# Tuning a minibinder against an Acaulospora morrowiae protein

The target is 14470_t:CDS:1 from Acaulospora morrowiae, possibly a single domain of it: MSETNDPTLVKKIQDYFDNPPDSEFHLMAFLQRTKVLYASGKKCVFELVVKKEECNRMNSLFGGSVATIIDILSTATLISSQDTRYRDGGVSTDLAISYVSTVGIGDTIVIECVNYRIGKSLANTYTLIKEKTTGRVVATAQHTKYCSKH

The starting binder has 64 residues: HFDEIYKIYDKFFSKIDDYSNYTVTIRFFPLNGDDLDSDDDVYKVELTFQRGDERITEDFILKN

Co-folded model of the target and the binder:
């Protein structure tokens, strides 16, 4: 079940992205422009067209925006597993990002997030970002979450 | 909590035309106990920007 696309889960995540809580920071504005393509509980795939607000002054996707996107979407993917230990998204211990190439305004990025281990105390996630047209790798990352449950 | 991380990125990455081959590691160290159950969670957040021989580390304290 968690290994195949779940359209109900896709809709649930998309509804959250379309209607974020009132107190969102401007750095999370990209959620309303993020399309959820796939959600299985183990994996999510997202799509985003790069806009100026995610870019540096040279109209390239800013590295800080990449980090923000990975943090939010990998956490959403962990929550989507419906594991009760990580219902609140856990607490980050590490986020390690390898920057491979850049993209610019109007480019579409595809973001794949995978929960490759959901353990008692730690969850390990992997993110791969590609440019949609070329398949060129933009960034990869590992994000480790700690479960602080009593 | 990502606002301060984004500011550090801006400090180091805003002037770079091409950040390919950088690795950035962000580490969160709890400072007030062994666990994150505390009402007064305090973290040291450490960012390391690395490419080849270049290595820059910056940190800040994050308070809830």
């Amino acid at each position: 079940m968690s290994e195949t696309n779940d359209p109900t889960l896709v809709k649930k995540i998309q509804d959250y992205f379309d209607n974020p809580p009132d107190s969102e920071f401007h750095l999370m504005a990209f959620l309303q422009r993020t399309k959820v393509l796939y959600a299985s509980g183990k994996k999510c795939v997202f799509e985003l067209v790069v806009k100026k607000e995610e870019c540096n002054r040279m109209n390239s996707l800013f590295g800080g925006s990449v980090a923000t996107i990975i943090d939010i979407l990998s956490t959403a993917t962990l929550i989507s597993s419906q594991d009760t230990r990580y219902r609140d998204g856990g607490v980050s211990t590490d986020l390690a990002i390898s920057y491979v190439s850049t993209v610019g305004i109007g480019d579409t990025i595809v973001i794949e997030c995978v929960n490759y281990r959901i353990g008692k105390s730690l969850a390990n996630t992997y993110t791969l970002i590609k440019e949609k047209t070329t398949g060129r790798v933009v960034a990869t990352a590992q994000h480790t979450k700690y479960c602080s449950k009593h | 909590h990502f606002d301060e991380i984004y500011k550090i990125y801006d400090k180091f990455f805003s002037k770079i035309d091409d950040y390919s081959n950088y690795t950035v590691t962000i580490r969160f160290f709890p400072l007030n106990g062994d666990d994150l159950d505390s009402d007064d969670d305090v973290y040291k957040v450490e960012l390391t920007f690395q490419r080849g021989d270049e290595r820059i580390t910056e940190d800040f304290i994050l308070k809830n």

The binder's first strand pairs with the target strand running from T93 to Y99. Its first helix lies against target F62 and the helical stretch from G63 to D71. Every structure and binding outcome here comes from a model, not an experiment.

## Y22S and S38Y

Problem: Would Y22S with S38Y be a gain or a loss for binding?

Solution: A predicted gain, making this the running best. Binder S22 keeps the backbone hydrogen bond to target Y99, which needs no ring. Loop residue 38, previously without steady contact, now reaches target V91, T93 and Y146, plausibly burying more surface. The pose also shifts, and neither change can take sole credit.

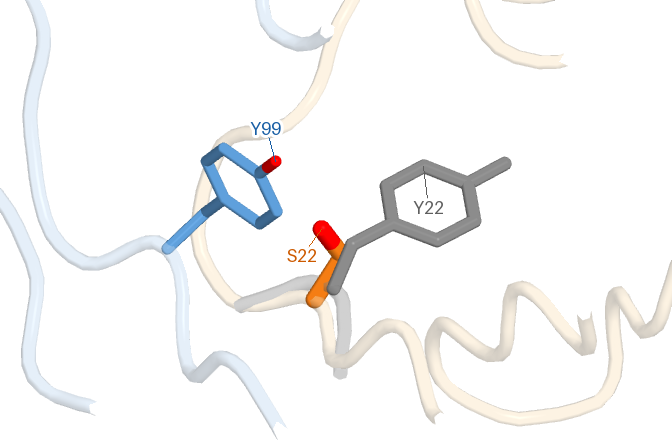
Y22S near target Y99, with the old side chain gray, the new one orange and target residues blue. Each close-up shows one of several predicted models, with close polar atoms joined by dashes; the text counts only contacts that most of the models share.

## Y6W, I26Y and Y38N

Problem: Should we expect Y6W, I26Y and Y38N to leave binding intact?

Solution: No, predicted binding is far worse. In a shifted pose, the bulkier W6 trades target M28, T68, D71 and I72 for H26, L27 and F62. Binder Y26 adds contacts, including a hydrogen bond to target Y99, but N38 loses its whole patch.

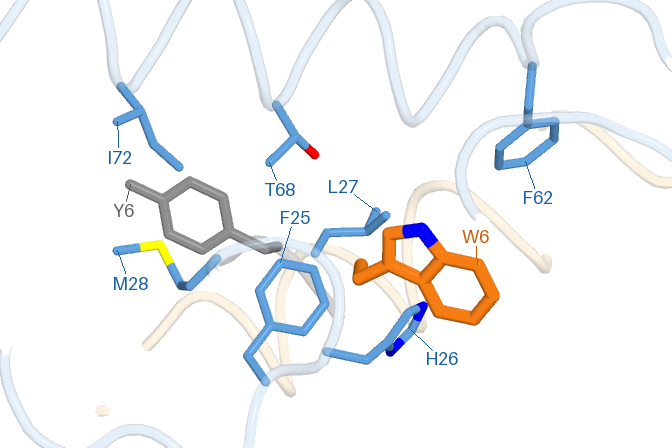
Y6W amid target F25, H26, L27, M28, F62, T68 and I72.

## V24Q and T25S

Problem: Do V24Q and T25S raise affinity?

Solution: No, predicted affinity falls sharply. Binder Q24 keeps its backbone pairing with target I97 and adds a hydrogen bond to Y99, while position 25 remains peripheral. The contacts don't explain the drop, though valine's branched shape may suit the strand better.

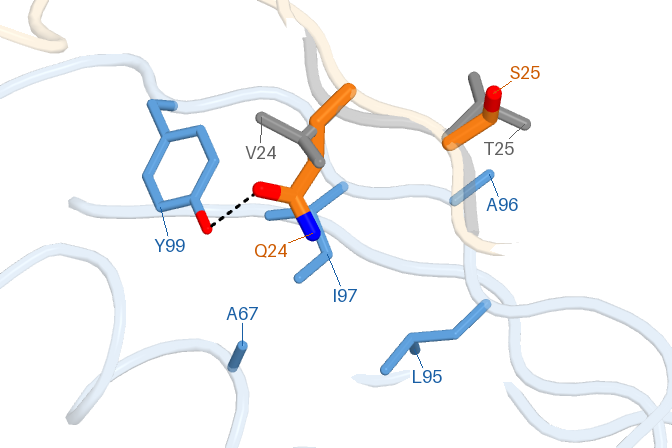
V24Q and T25S with target A67, L95, A96, I97 and Y99.

## F28Y and L36Y

Problem: Is binding preserved, improved or reduced following F28Y and L36Y?

Solution: Preserved in the model, so the running best stays. Binder Y28 keeps the contacts with target S92 and T93 and adds D94, suggesting room for a hydroxyl. Position 36 has no steady partner before or after.

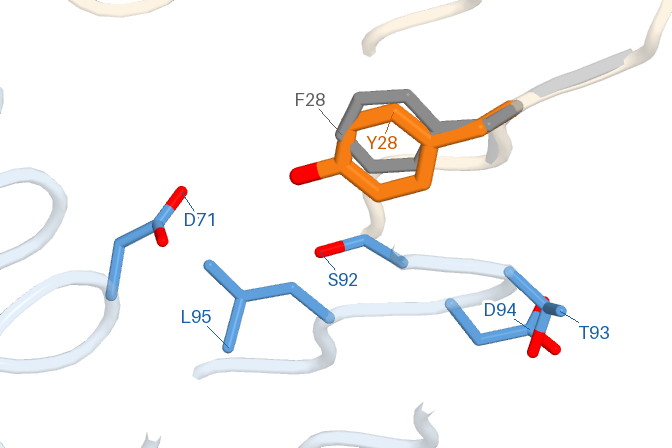
F28Y beside target D71 and S92 to L95.

## K7M and Y9A

Problem: With K7M and Y9A, how would the binder fare against the running best?

Solution: Likely worse. Binder Y9 rests on target A67 and T68 and hydrogen-bonds to D71, whereas alanine has neither the reach nor the hydroxyl. Binder M7 also loses the lysine's contact with target F25.

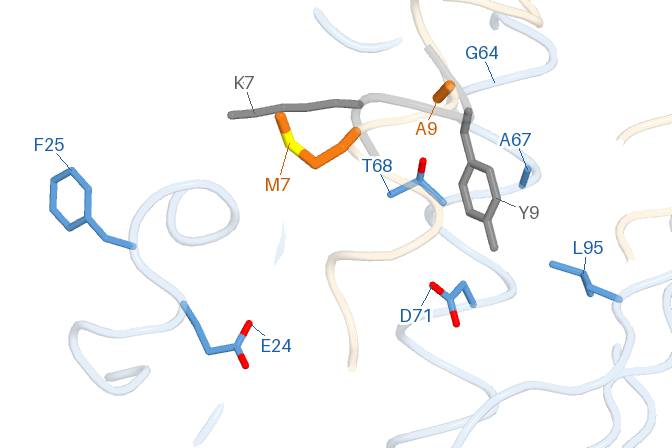
Y9A and K7M with target residues including F25, A67, T68 and D71.

## F13L, V24S and R27W

Problem: Would F13L, V24S and R27W be a gain or a loss?

Solution: A large predicted loss. The binder's F13 ring covers target F62, G63, G64, A67 and Y99, but leucine only grazes F62, and the pose moves. Binder S24 adds a hydrogen bond to target Y99, while W27 gives up a salt bridge to target D94.

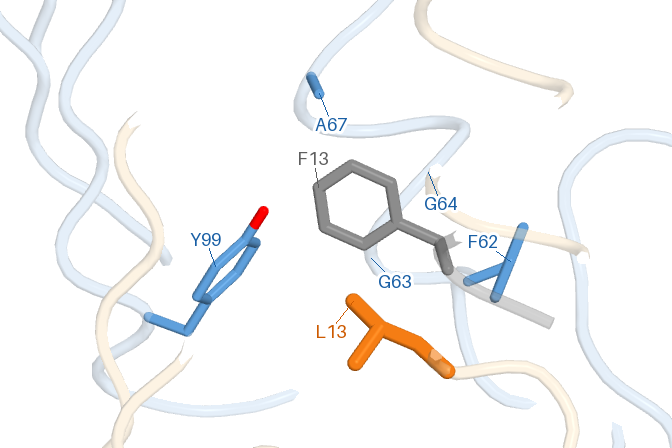
F13L against target F62, G63, G64, A67 and Y99.

## D17N, I26T and D39A

Problem: Should D17N, I26T and D39A leave binding intact, or change it?

Solution: Change it for the worse, the model says. Binder T26 keeps its backbone bond to target L95 but loses isoleucine's hydrophobic contact there, a plausible cause. The two loop aspartates had only glancing contacts to lose.

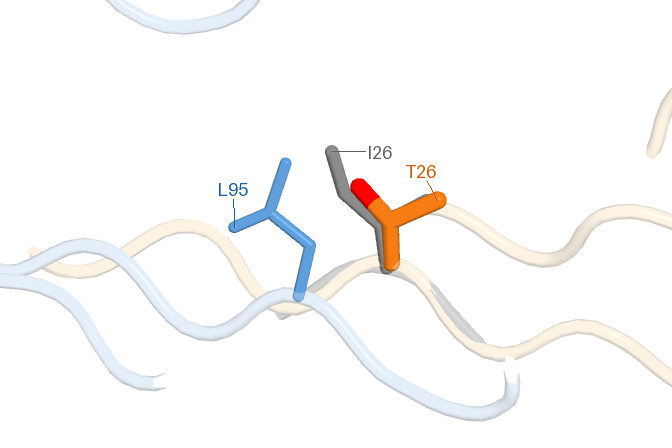
I26T next to target L95.

## F13A, S22A and Y38E

Problem: Do F13A, S22A and Y38E improve affinity?

Solution: No, computed affinity is much lower. Binder A22 still pairs with target Y99, but A13 merely brushes target F62, and E38 finds no steady partner. Two aromatic contact patches go at once, and the pose shifts.

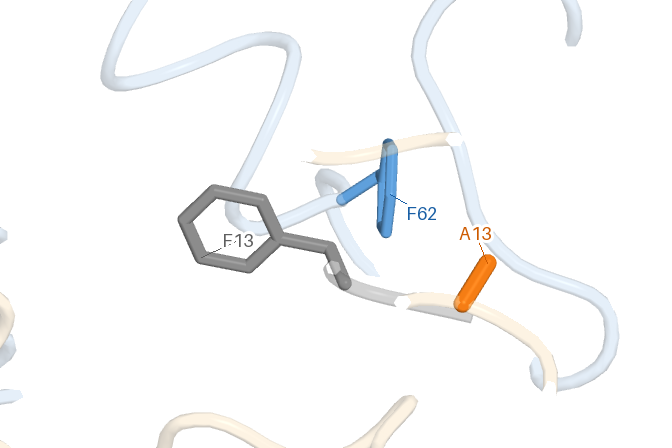
F13A near target F62, with the old binder laid onto the new pose.

## Y19L, V24T and R27Q

Problem: Is binding preserved, improved or reduced after Y19L, V24T and R27Q?

Solution: Predicted binding is preserved, and the running best stands. Binder L19 still meets target G63 and Y99. Binder T24, branched like valine, keeps its backbone bond to target I97 but loses contact with Y99. Binder Q27 drops the salt bridge to target D94, which therefore looks dispensable.

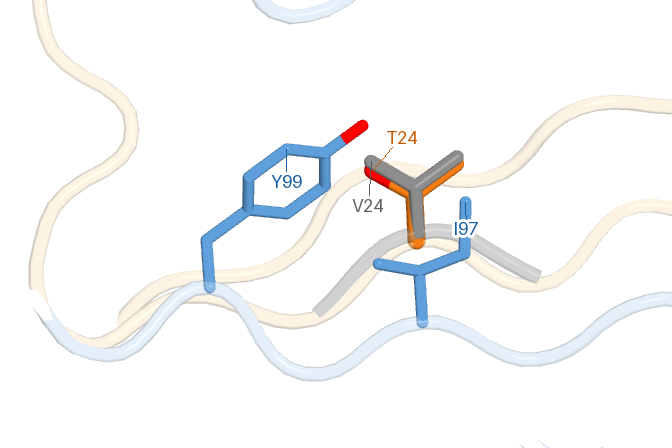
V24T beside target I97 and Y99.

## F13L, S22R and L36V

Problem: How would a variant carrying F13L, S22R and L36V fare?

Solution: Likely far worse. The model cannot place this variant reliably, so there are no new contacts to read. Losing the F13 ring is one suspect, though the binder's bulky, charged R22 may contribute.

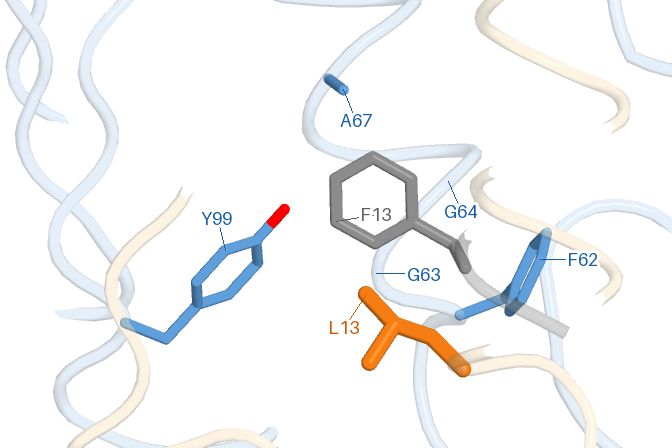
F13L with target F62, G63, G64, A67 and Y99, the variant laid onto the earlier design's pose.

## D10S and F13A

Problem: Would D10S with F13A be a gain or a loss?

Solution: A large computed loss. Binder S10 leaves target F25, and A13 retains only target F62. As the pose shifts, binder Y6 comes away from target T68, D71 and I72, suggesting that F13 helps seat the whole helix.

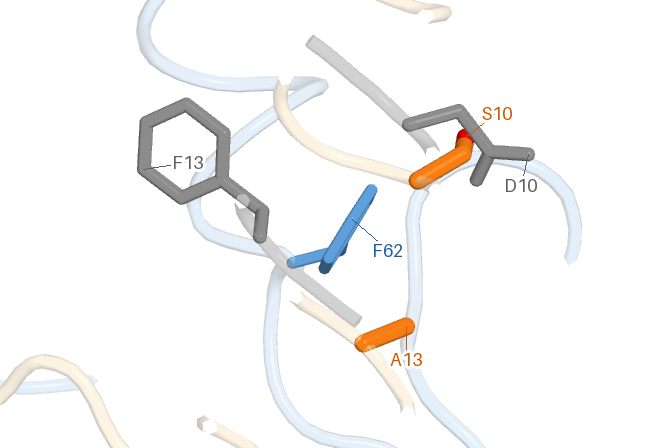
F13A and D10S near target F62, with the old binder laid onto the new pose.

## F13I and D39N

Problem: Should we expect F13I and D39N to leave binding intact?

Solution: No, the prediction is much worse. Binder N39 gains a hydrogen bond to the backbone of target K149, but I13 reaches only target F62, and binder Y9 loses target D71. Hydrophobicity alone seems insufficient at 13: glycines expose a surface that a flat ring can probably cover better.

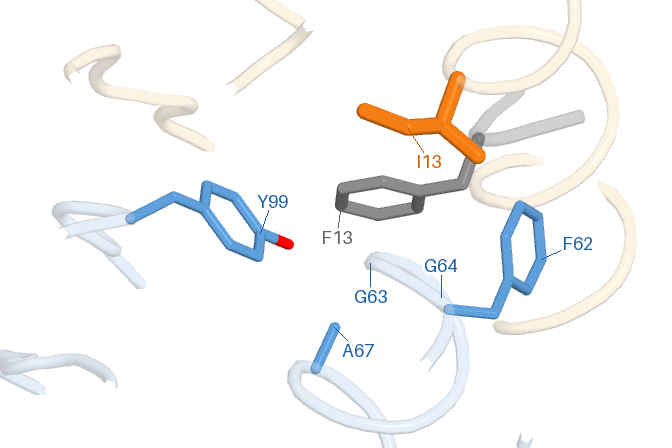
F13I facing target F62, G63, G64, A67 and Y99.

## F2D, Y19L and S20V

Problem: Do F2D, Y19L and S20V raise affinity?

Solution: Yes, predicted affinity improves, and this variant becomes the running best. Binder V20 settles against target S101, where serine only skimmed Y99. Binder L19 keeps target Y99 but loses G63, and D2 gives up just a faint contact with target M28. Valine's added surface may help, though no variant isolates it.

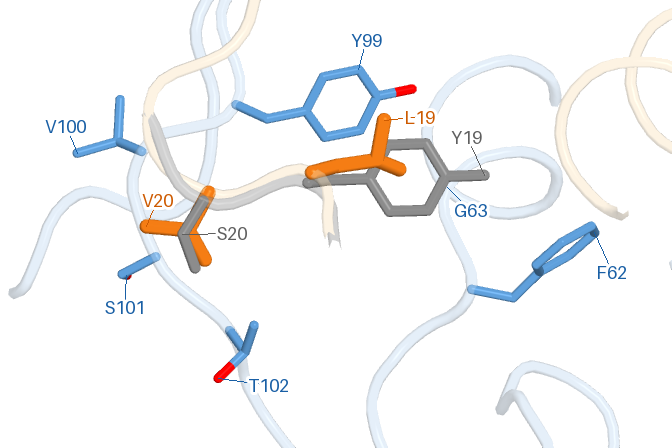
Y19L and S20V with target F62, G63 and Y99 to T102.

## F13A, F28Y and L36Y

Problem: Is binding preserved, improved or reduced following F13A, F28Y and L36Y?

Solution: Greatly reduced in the model. Binder Y28 holds target S92 and T93, and Y36 brushes target Y146, but A13 loses the ring's entire patch. F28Y and L36Y were neutral together on the previous running best, which points to F13A.

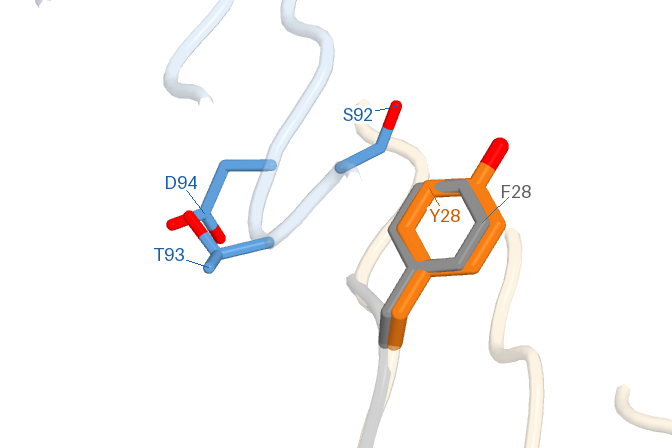
F28Y alongside target S92, T93 and D94.

## H1N, Y9H and F28D

Problem: With H1N, Y9H and F28D, how would the binder fare?

Solution: Likely worse than the running best. The shorter H9 loses the hydrogen bond to target D71 and hardly reaches A67. Binder D28 keeps its backbone bond to target T93 but loses the ring's contacts with S92 and T93. Position 1 has no steady partner either way.

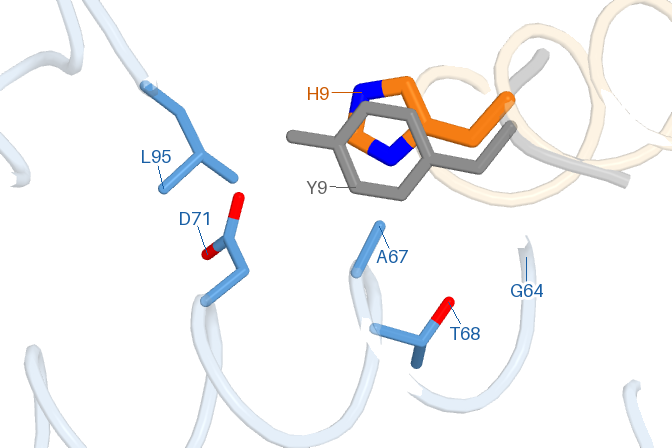
Y9H near target G64, A67, T68, D71 and L95.

## D3E, L36Y and D40K

Problem: Would D3E, L36Y and D40K be a gain or a loss?

Solution: Neither, by prediction, so none is kept. Binder E3 preserves aspartate's hydrogen bond to target S23 and its contact with F25. Binder Y36 only skims target Y146, and position 40 stays clear of the target.

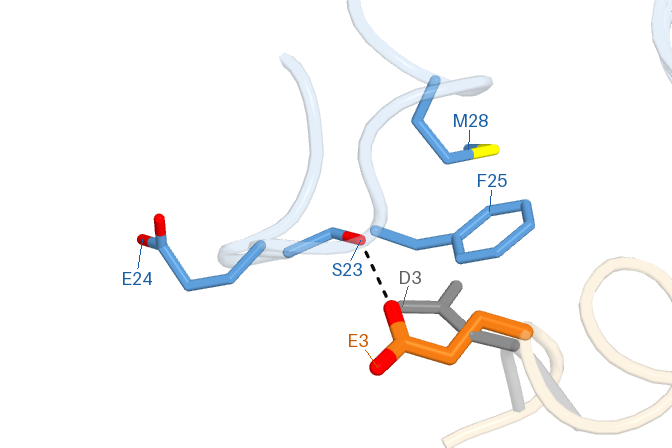
D3E with target S23, E24, F25 and M28.

## What this target wants

The best design carries F2D, Y19L, S20V, Y22S and S38Y. It is predicted to bind better than the start, with a confidently modelled interface: HDDEIYKIYDKFFSKIDDLVNSTVTIRFFPLNGDDLDYDDDVYKVELTFQRGDERITEDFILKN

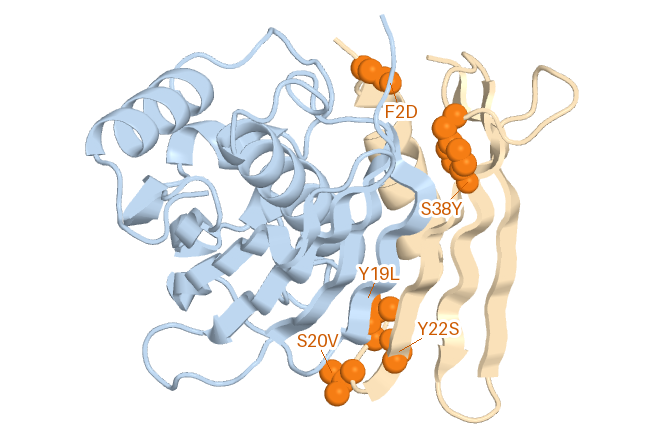
The final complex, with the target pale blue, the binder pale orange and side chains that differ from the start as orange spheres.

The predictions favor an aromatic face on the binder's helix. The clearest case is F13, over target F62, G63, G64, A67 and Y99: every variant with leucine, isoleucine or alanine there fares far worse, though each carries other changes too. Tyrosine suits position 9, where it hydrogen-bonds to target D71, and position 6, between target F25 and I72.

Along the binder's strand, the predictions favor backbone pairing with target T93, L95, I97 and Y99, with valine or threonine at 24, isoleucine at 26 and an aromatic ring at 28. In the loops, the improved variants bring Y38 to target T93 and Y146, and V20 to target S101.

Avoid shrinking the helix's rings or swapping the side chains at 26, 28 and 38 for small or acidic ones. An extra hydrogen bond does not rescue such losses in these predictions. Binder positions 36 and 40, with little or no target contact, appear more forgiving.